Antibody variants against the subtilin biosynthesis sensor protein SpaK from Roseburia

Target sequence: MKYTTTDELEHFSFTEAYIADVQVTGGFFHMTLSNVTILPENSCNRDIREMRANDLVLKIEEPVIRSLVREGYKVYDANGILMRTCEDEMVNEAAWNETIRSFADGTLYALKRDGENYIFEIDAPDEEEYVLAVSGTHNTASWDRFLNK

Starting antibody Fv, numbered sequentially along each chain: VH: DVQLQESGPSLVKPSQTLSLTCSVTGDDIDDNPWSWIRKFPGNRLEYMGFVFNVGHQYYNPSLKSRISITRDTSKNQYYLDLNSVTTEDTATYYCANYSVDYWGQGTLVTVSA VL: DIVLTQSPATLSVTPGNSVSLSCRASQSRSNRVHWYQQKSHESPRLLIKYANELYSGIPSRFSGSGSGTDFTLSINSVETEDFGMYFCQQSFRRRYTFGGGTKLEIK

Structure prediction before any mutation:
């Protein structure tokens, strides 16, 4: 990869990023992303404006999956009256890996670091929304070229 | 800047396949997912789906297996095919980018015997 | 499915006055509601992203607000060029859906 950052997660925006692949192998959590915004503060961005990247590989070292939540919602009628509630659902640990792999072809809406945790907000292809928490040490992002945003 | 231009027939007979082209300038079609959206008479908008690279697309379930969105990177174009059309498919069809930030100018397709 | 209910269906206003357009979502999850304008014989134009973020090039007389299920597009001091259709759109769960629209017309 021509460009690489280490521990600069806050110098990207992952809103509306396309998820091409997700893997947990070899002591790393991997996510391959397209339509990633690269902020002017990013150490690899020589432009004074936002840029974009495809095929960006995000890696988290020493990953431990901490939680995976399928987000619930409330349903209302046209007058704003509550009709039903679908509660948040903790995904069972036995299904974590399968569910995480199913995020391919989904959309990443947010990724942020909160202490040791990386918090992913994902719209999955099954039309459900998930919050994934992965703890880890260093993050790296790697990509080959800048695109205009 | 990126520009999108729809082209194709303005009249299609029932039971035929509606086929439209979106020509993209100012961006490489390989670099984004690309969408189709339609607007029915009466101002109802419907998101139809998107295409990205091979094997990566989304189709609105309401269109079931009738829809196909494909692309040709050598021409910098992507396509909509909607099979077995009825008069209820009469609409203005728009191409748009993945985030739906910007739209083509639209093309009216009438389905009529 | 997430349904967006826009009200009123038609809003008549004298230029120079201010208006508010309502969008109510059938599900409350986030601020992923966006607003578009469509004038006669034109393509839709994005006005507001994520409930309240004014899109680049859009006049500051447009603003958005709201959370949960209730979202509002406000136009301060309506100009004659503002007449047309206004749609809200939600981007939850890949099922991008649009409201039925509000027609803004001259009083």
């Amino acid at each position: 990869m021509k460009y690489t950052t280490t521990d600069e997660l806050e110098h990207f925006s992952f809103t509306e990023a396309y998820i091409a692949d997700v893997q947990v192998t070899g002591g790393f959590f991997h996510m391959t992303l397209s339509n990633v915004t690269i902020l002017p503060e990013n150490s690899c961005n020589r432009d004074i404006r936002e840029m974009r990247a495809n095929d960006l590989v995000l890696k988290i070292e020493e990953p431990v999956i901490r939680s995976l939540v399928r987000e619930g919602y409330k349903v209302y009628d046209a007058n704003g009256i509550l009709m039903r509630t679908c509660e948040d659902e903790m995904v069972n640990e036995a299904a974590w890996n399968e569910t995480i792999r199913s995020f391919a072809d989904g959309t990443l809406y947010a990724l942020k670091r909160d202490g040791e945790n990386y918090i992913f907000e994902i719209d999955a292809p099954d039309e459900e929304e998930y919050v994934l928490a992965v703890s880890g040490t260093h993050n790296t992002a790697s990509w080959d070229r800048f695109l205009n945003k | 800047d990126v520009q999108l231009q729809e082209s194709g027939p303005s009249l299609v007979k029932p039971s035929q396949t509606l086929s439209l082209t979106c020509s993209v300038t100012g961006d490489d079609i390989d670099d984004n997912p690309w969408s189709w959206i339609r607007k029915f008479p009466g101002n109802r908008l419907e998101y139809m789906g998107f295409v990205f690279n091979v094997g990566h697309q989304y189709y609105n379930p309401s269109l079931k297996s009738r829809i196909s969105i494909t692309r040709d990177t050598s021409k910098n174009q992507y396509y909509l095919d909607l099979n077995s059309v009825t008069t209820e498919d009469t609409a203005t069809y728009y191409c748009a980018n993945y985030s739906v930030d910007y739209w083509g100018q639209g093309t009216l397709v009438t389905v009529s015997a | 499915d997430i349904v967006l209910t826009q009200s009123p269906a038609t809003l008549s206003v004298t230029p120079g006055n201010s208006v508010s357009l309502s969008c109510r979502a059938s599900q409350s999850r986030s601020n992923r509601v966006h607003w578009y304008q469509q004038k006669s014989h034109e393509s839709p134009r994005l006005l507001i992203k994520y409930a309240n973020e004014l899109y680049s090039g859009i006049p500051s007389r447009f603003s958005g607000s709201g959370s949960g299920t209730d979202f509002t597009l406000s136009i301060n001091s309506v100009e004659t060029e503002d007449f047309g259709m206004y749609f809200c759109q939600q981007s939850f769960r890949r099922r991008y859906t649009f409201g039925g629209g509000t027609k803004l017309e001259i009083k």

All structures and binding effects here are predicted by computation rather than measured.

1. Problem: Is heavy P33Q with light S30K beneficial, detrimental or neutral? Solution: Beneficial, by prediction. In CDR-L1, light Ser30 has no lasting contact, whereas the longer, positive lysine forms salt bridges with target Glu71 and Glu121. Heavy Gln33 (CDR-H1) only grazes target Tyr18, so lysine is the likelier contributor, though neither is tested alone. Both enter the running best.

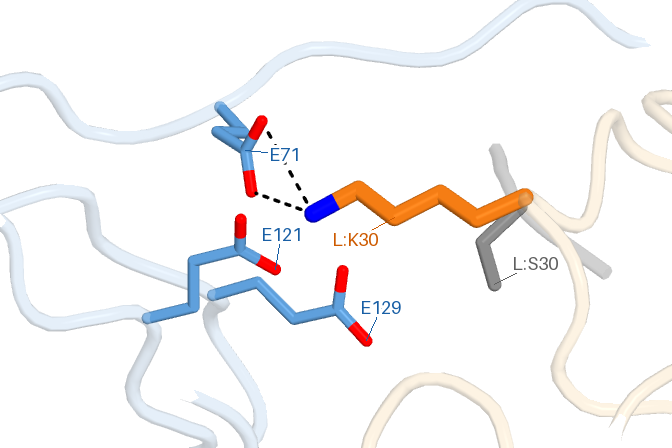
Light S30K near target Glu71, Glu121 and Glu129, with the old side chain gray, the new one orange and target residues blue. Throughout, dashed lines are the polar contacts of just the one model drawn; the text counts only contacts that most of the models share.

2. Problem: Does heavy H56K with heavy Y98L undermine the running best? Solution: No, predicted binding keeps pace. In CDR-H2, heavy His56 hydrogen-bonds to target Tyr18 and Asp105; lysine gives up Tyr18 for a salt bridge with Asp105, perhaps an even trade. Leucine removes only the faint contacts of heavy Tyr98 (CDR-H3). Neither mutation is kept.

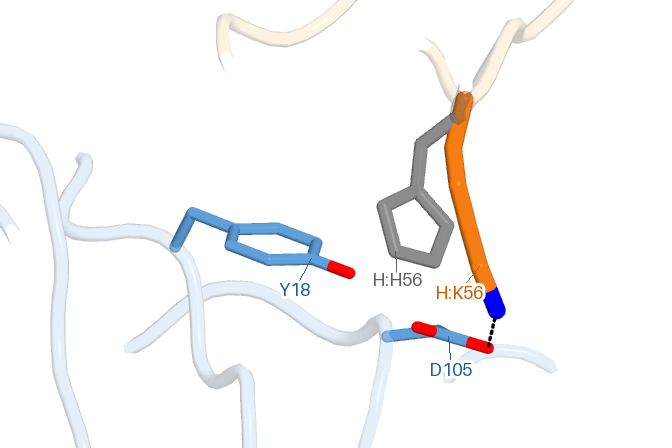
Heavy H56K with target Tyr18 and Asp105.

3. Problem: Should I prioritize heavy F52I with light S28M? Solution: No particular reason; predicted binding is about unchanged. Heavy Phe52 (CDR-H2) rests against target Tyr18 and Ser34, and isoleucine retains Tyr18, suggesting the ring is dispensable. Light residue 28 (CDR-L1) brushes target Lys74 either way. The running best stands.

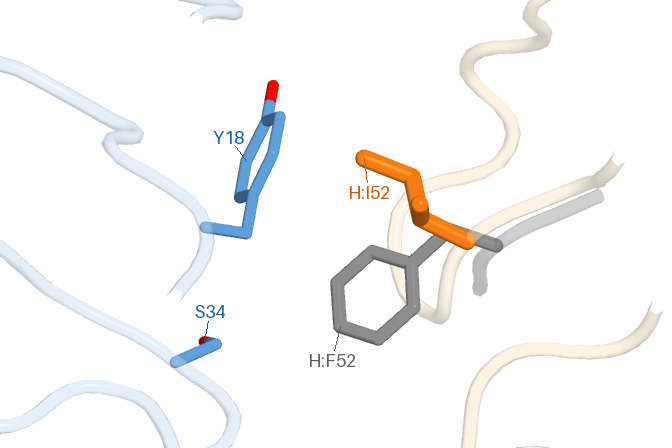
Heavy F52I with target Tyr18 and Ser34.

4. Problem: Which binds more strongly, the running best or its variant with heavy N32R and light F92L? Solution: Neither; the predictions look equivalent. Heavy Asn32 (CDR-H1) skims target Arg52. Arginine adds hydrogen bonds to the backbone of target Asn148 and Lys149, possibly offset by repulsion from Arg52. Light Leu92 (CDR-L3) contacts target Glu129 as phenylalanine does. Neither is adopted.

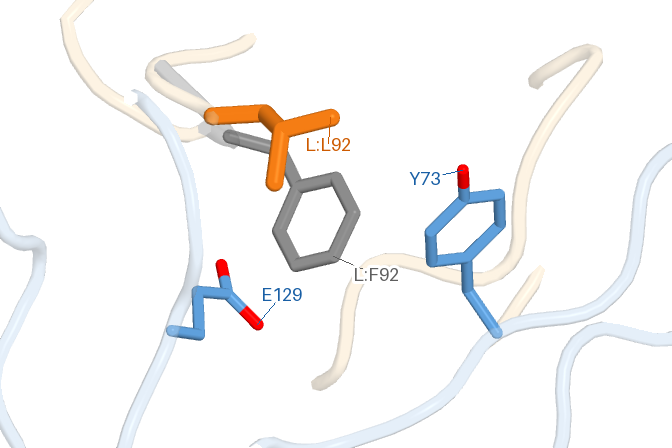
Light F92L with target Tyr73 and Glu129.

5. Problem: Choose a label for heavy S99Y with heavy Y102G: beneficial, detrimental or neutral. Solution: Neutral, as modelled. In CDR-H3, heavy Ser99 hydrogen-bonds to target Glu16; tyrosine instead lies against Glu16 and Asn35, which may compensate. Glycine loses only heavy Tyr102's glancing contact with target Lys149. The pair is set aside.

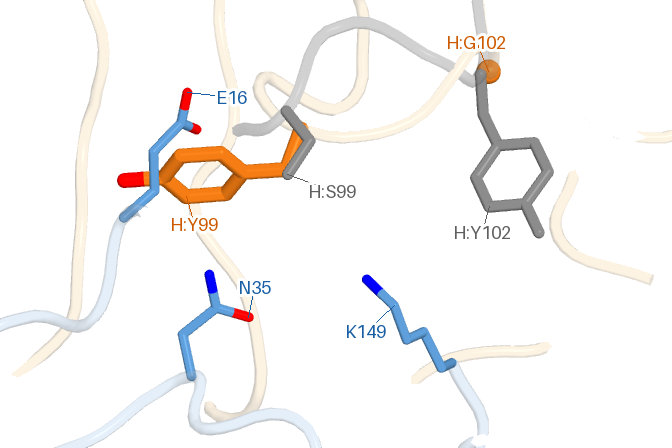
Heavy S99Y and Y102G with target Glu16, Asn35 and Lys149.

6. Problem: Does light Y50P with light S91Q undermine the running best? Solution: Yes, predicted binding weakens. Light Tyr50 (CDR-L2) covers target Thr15 and Glu16 and hydrogen-bonds to Glu16; proline does neither. Light Gln91 (CDR-L3) reaches Glu16 and forms a backbone hydrogen bond with target Tyr109, which serine only brushes. The tyrosine's loss probably outweighs this, and both are dropped.

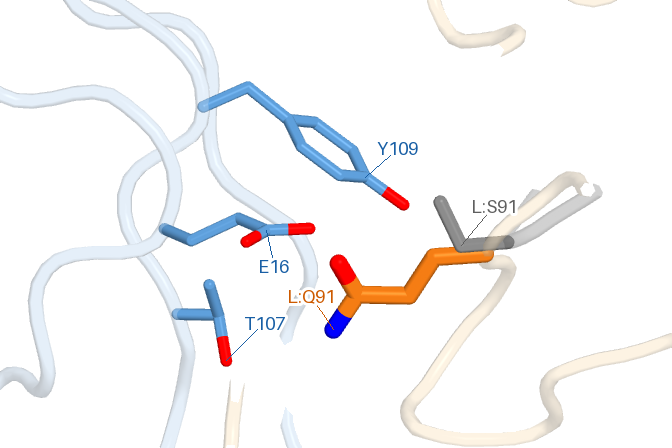
Light S91Q with target Glu16, Thr107 and Tyr109.

7. Problem: Should I prioritize heavy D31R with heavy N32A? Solution: No, deprioritize it; predicted binding falls. Heavy Asp31 (CDR-H1) pairs with target Arg145, touches Leu147 and makes backbone hydrogen bonds with Arg52 and Asn54. Arginine abandons these for salt bridges with target Asp55 and Asp144, while heavy Ala32 contributes little. Heavy His56 also loses target Tyr18, so the charge reversal may disturb neighboring loops. Neither is kept.

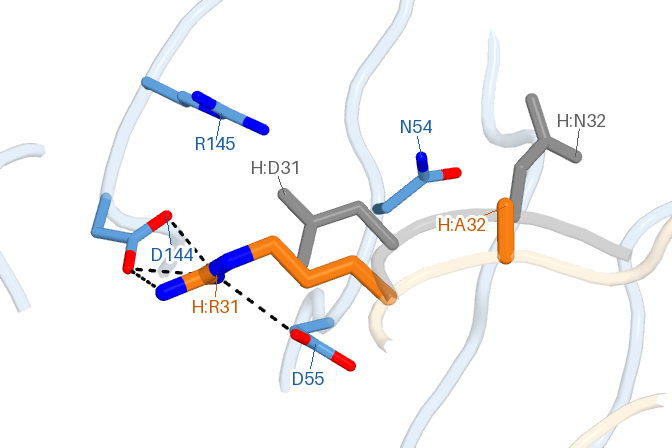
Heavy D31R and N32A near target Asn54, Asp55, Asp144 and Arg145, with the old binder laid onto the new pose.

8. Problem: Rank heavy F52N with heavy V54S against the running best. Solution: The variant appears stronger in prediction. Heavy Asn52 keeps phenylalanine's contact with target Tyr18 and adds a hydrogen bond to Asp105. Nearby in CDR-H2, heavy Ser54 hydrogen-bonds to Tyr18, where valine has no lasting partner. Heavy Gln33 and Asn53 also settle against Tyr18 as His56 leaves it. Small polar groups seem to suit this patch, and both mutations join the running best.

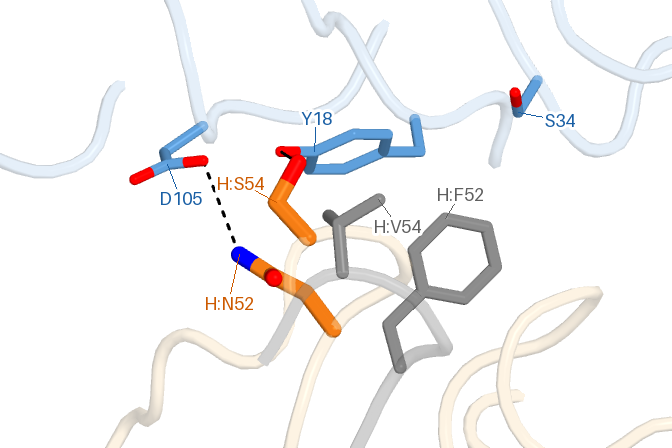
Heavy F52N and V54S with target Tyr18, Ser34 and Asp105.

9. Problem: Is heavy D31S with light R93H beneficial, detrimental or neutral? Solution: Neutral, by prediction. Heavy Ser31 loses the salt bridge with target Arg145 but preserves both backbone hydrogen bonds, which may matter more. In CDR-L3, light His93 loses arginine's salt bridge with target Glu128 yet still lies along Glu127 to Glu129, hydrogen-bonding to their stretch of backbone. The running best stands.

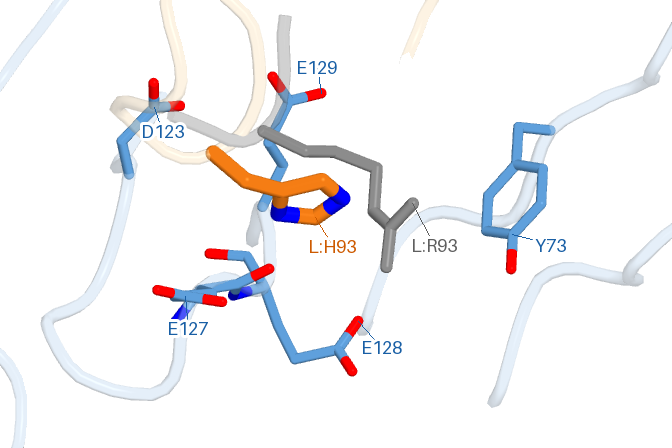
Light R93H with target Tyr73, Asp123, Glu127, Glu128 and Glu129.

10. Problem: Does heavy Y58L with light R94Q undermine the running best? Solution: Yes, the prediction worsens. Light Arg94 (CDR-L3) hydrogen-bonds to the backbone of target Asp105 and Ala124, whereas the shorter, neutral glutamine merely grazes Thr107. Leucine removes the slight contact of heavy Tyr58 (CDR-H2) with target Glu127. Either could be responsible, and both are discarded.

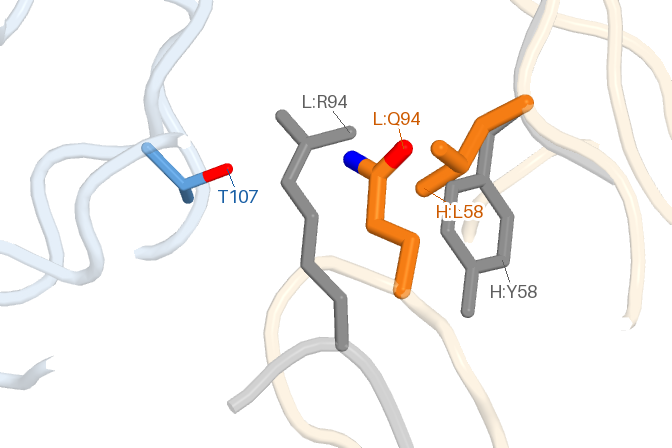
Light R94Q and heavy Y58L with target Thr107, the old binder laid onto the new pose.

11. Problem: Should I prioritize heavy H56K with heavy Y58L? Solution: No; predicted binding drops. Lysine again swaps a hydrogen bond to target Asp105 for a salt bridge, but heavy Asn52 loses its own bond to Asp105. Since H56K is tolerated in variant 2, suspicion falls on Y58L, although heavy Tyr58's sparse contacts do not explain the cost. Neither is retained.

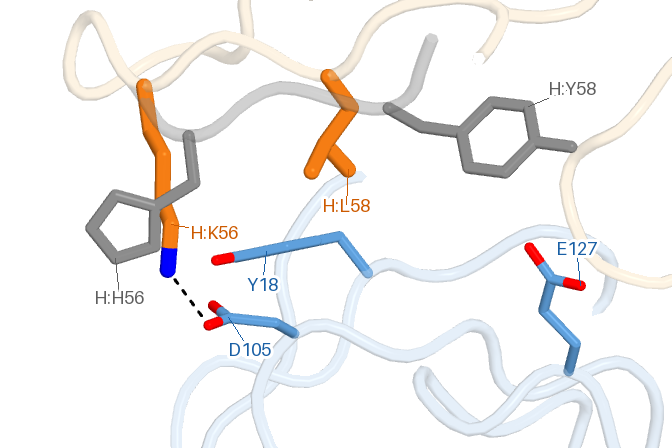
Heavy H56K and Y58L with target Tyr18, Asp105 and Glu127.

12. Problem: Which binds more strongly, the running best or its variant with light F92M and light R94Q? Solution: The running best, as computed, so it stays. Light Met92 keeps target Glu129 but loses phenylalanine's contact with Tyr73. Light Gln94 hydrogen-bonds to target Asp105, Thr107 and Asp123, yet misses Ala124. A second decline with R94Q suggests this acidic region prefers arginine.

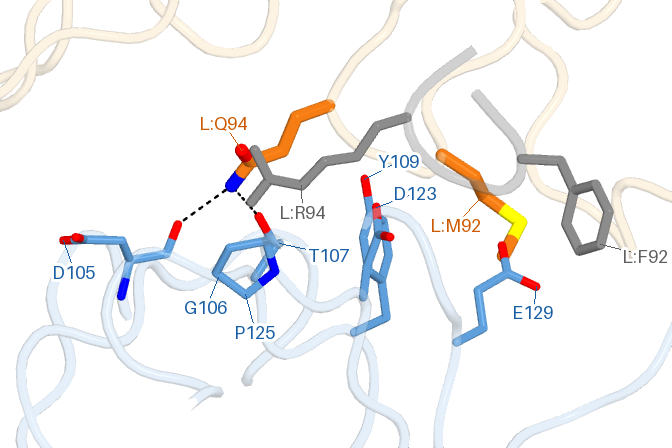
Light R94Q and F92M near target Asp105, Thr107, Asp123 and Glu129.

13. Problem: Choose a label for heavy N32Y with heavy N53D: beneficial, detrimental or neutral. Solution: Detrimental, as modelled. Heavy Asn53 (CDR-H2) touches target Tyr18 and hydrogen-bonds to Asn35; aspartate bonds to Ser34 instead and approaches Asp55, where repulsion is likely. Heavy Tyr32 gains contacts with target Arg52 and Asn148, but heavy Asp27 loses its salt bridge with Arg52. Both mutations are left behind.

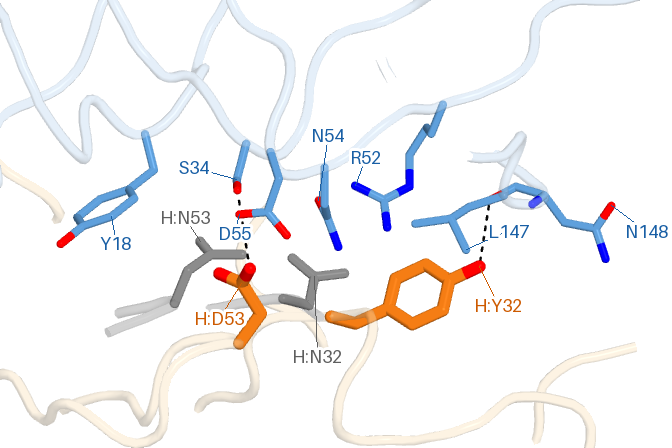
Heavy N53D and N32Y near target Tyr18, Ser34, Arg52, Asp55 and Asn148.

14. Problem: Does heavy N52Y with heavy S99T undermine the running best? Solution: Yes, predicted binding declines. Heavy Tyr52 still meets target Tyr18 but bonds to the backbone of Asp105 rather than its side chain. Heavy Thr99 touches target Glu16 without serine's hydrogen bond. Variant 5 tolerates losing that bond, so the bulkier residue 52 is the likelier cause. Neither is adopted.

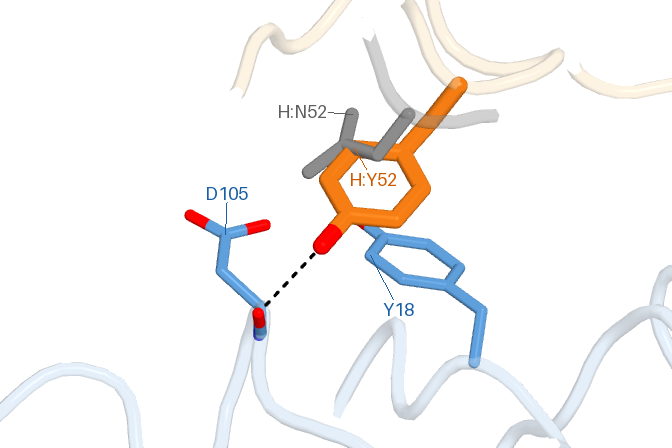
Heavy N52Y with target Tyr18 and Asp105.

15. Problem: Should I prioritize heavy H56K with heavy Y102M? Solution: No particular reason; expected binding is about the same. Lysine again forms a salt bridge with target Asp105, apparently serving as well as histidine's hydrogen bond. Methionine sheds only heavy Tyr102's marginal contact with target Lys149. The running best is unchanged.

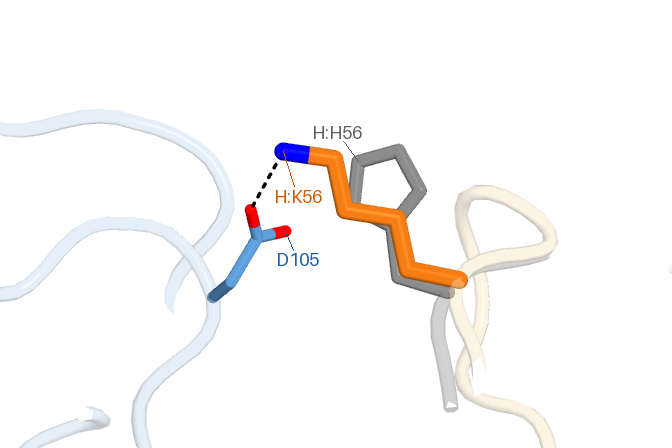
Heavy H56K with target Asp105.

16. Problem: Rank heavy D31G with heavy N52I against the running best. Solution: The running best is predicted to bind more strongly, and stays. Heavy Gly31 retains only the backbone bond to target Asn54. Heavy Ile52 touches target Tyr18 but cannot hydrogen-bond through its side chain to Asp105, and heavy Ser54 and His56 lose their bonds too. Isoleucine seems able to replace phenylalanine, as in variant 3, but not asparagine, though glycine may share the blame.

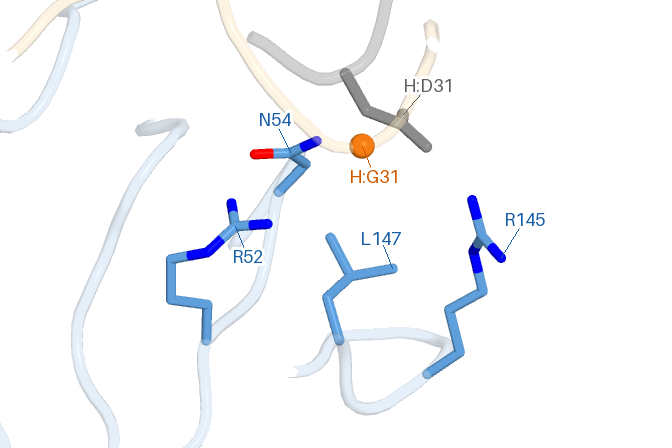
Heavy D31G with target Arg52, Asn54, Arg145 and Leu147.

The overall best is variant 8, carrying heavy P33Q, F52N and V54S and light S30K. It is predicted to bind far better than the starting design, with a confidently modelled interface.

Final sequence: VH: DVQLQESGPSLVKPSQTLSLTCSVTGDDIDDNQWSWIRKFPGNRLEYMGFVNNSGHQYYNPSLKSRISITRDTSKNQYYLDLNSVTTEDTATYYCANYSVDYWGQGTLVTVSA VL: DIVLTQSPATLSVTPGNSVSLSCRASQSRKNRVHWYQQKSHESPRLLIKYANELYSGIPSRFSGSGSGTDFTLSINSVETEDFGMYFCQQSFRRRYTFGGGTKLEIK

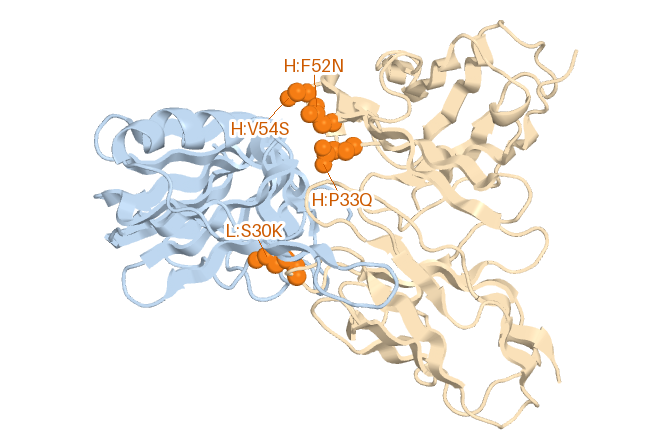
The final complex, with the target pale blue, the binder pale orange and side chains that differ from the start as orange spheres.

The predictions favor a positively charged light chain against this target's acidic surface: light Lys30 at target Glu71 and Glu121, light Arg32 at Asp123 and Glu129, and light Arg94 reaching the backbone of Asp105 and Ala124. Light position 93 appears to accept arginine or histidine. Target Glu16 is served by light Lys49 and by the ring and hydroxyl of light Tyr50.

On the heavy chain, they favor small hydrogen-bonding side chains, Asn52, Asn53 and Ser54, around target Tyr18, Asn35 and Asp105. Heavy position 56 takes histidine or lysine, and heavy 31 takes aspartate or serine, preserving backbone bonds to target Arg52 and Asn54.

They disfavor proline at light 50, glutamine at light 94, arginine or glycine at heavy 31, bulky replacements for heavy Asn52, aspartate at heavy 53 and leucine at heavy 58. Because every variant pairs two mutations, these single-position preferences remain inferences.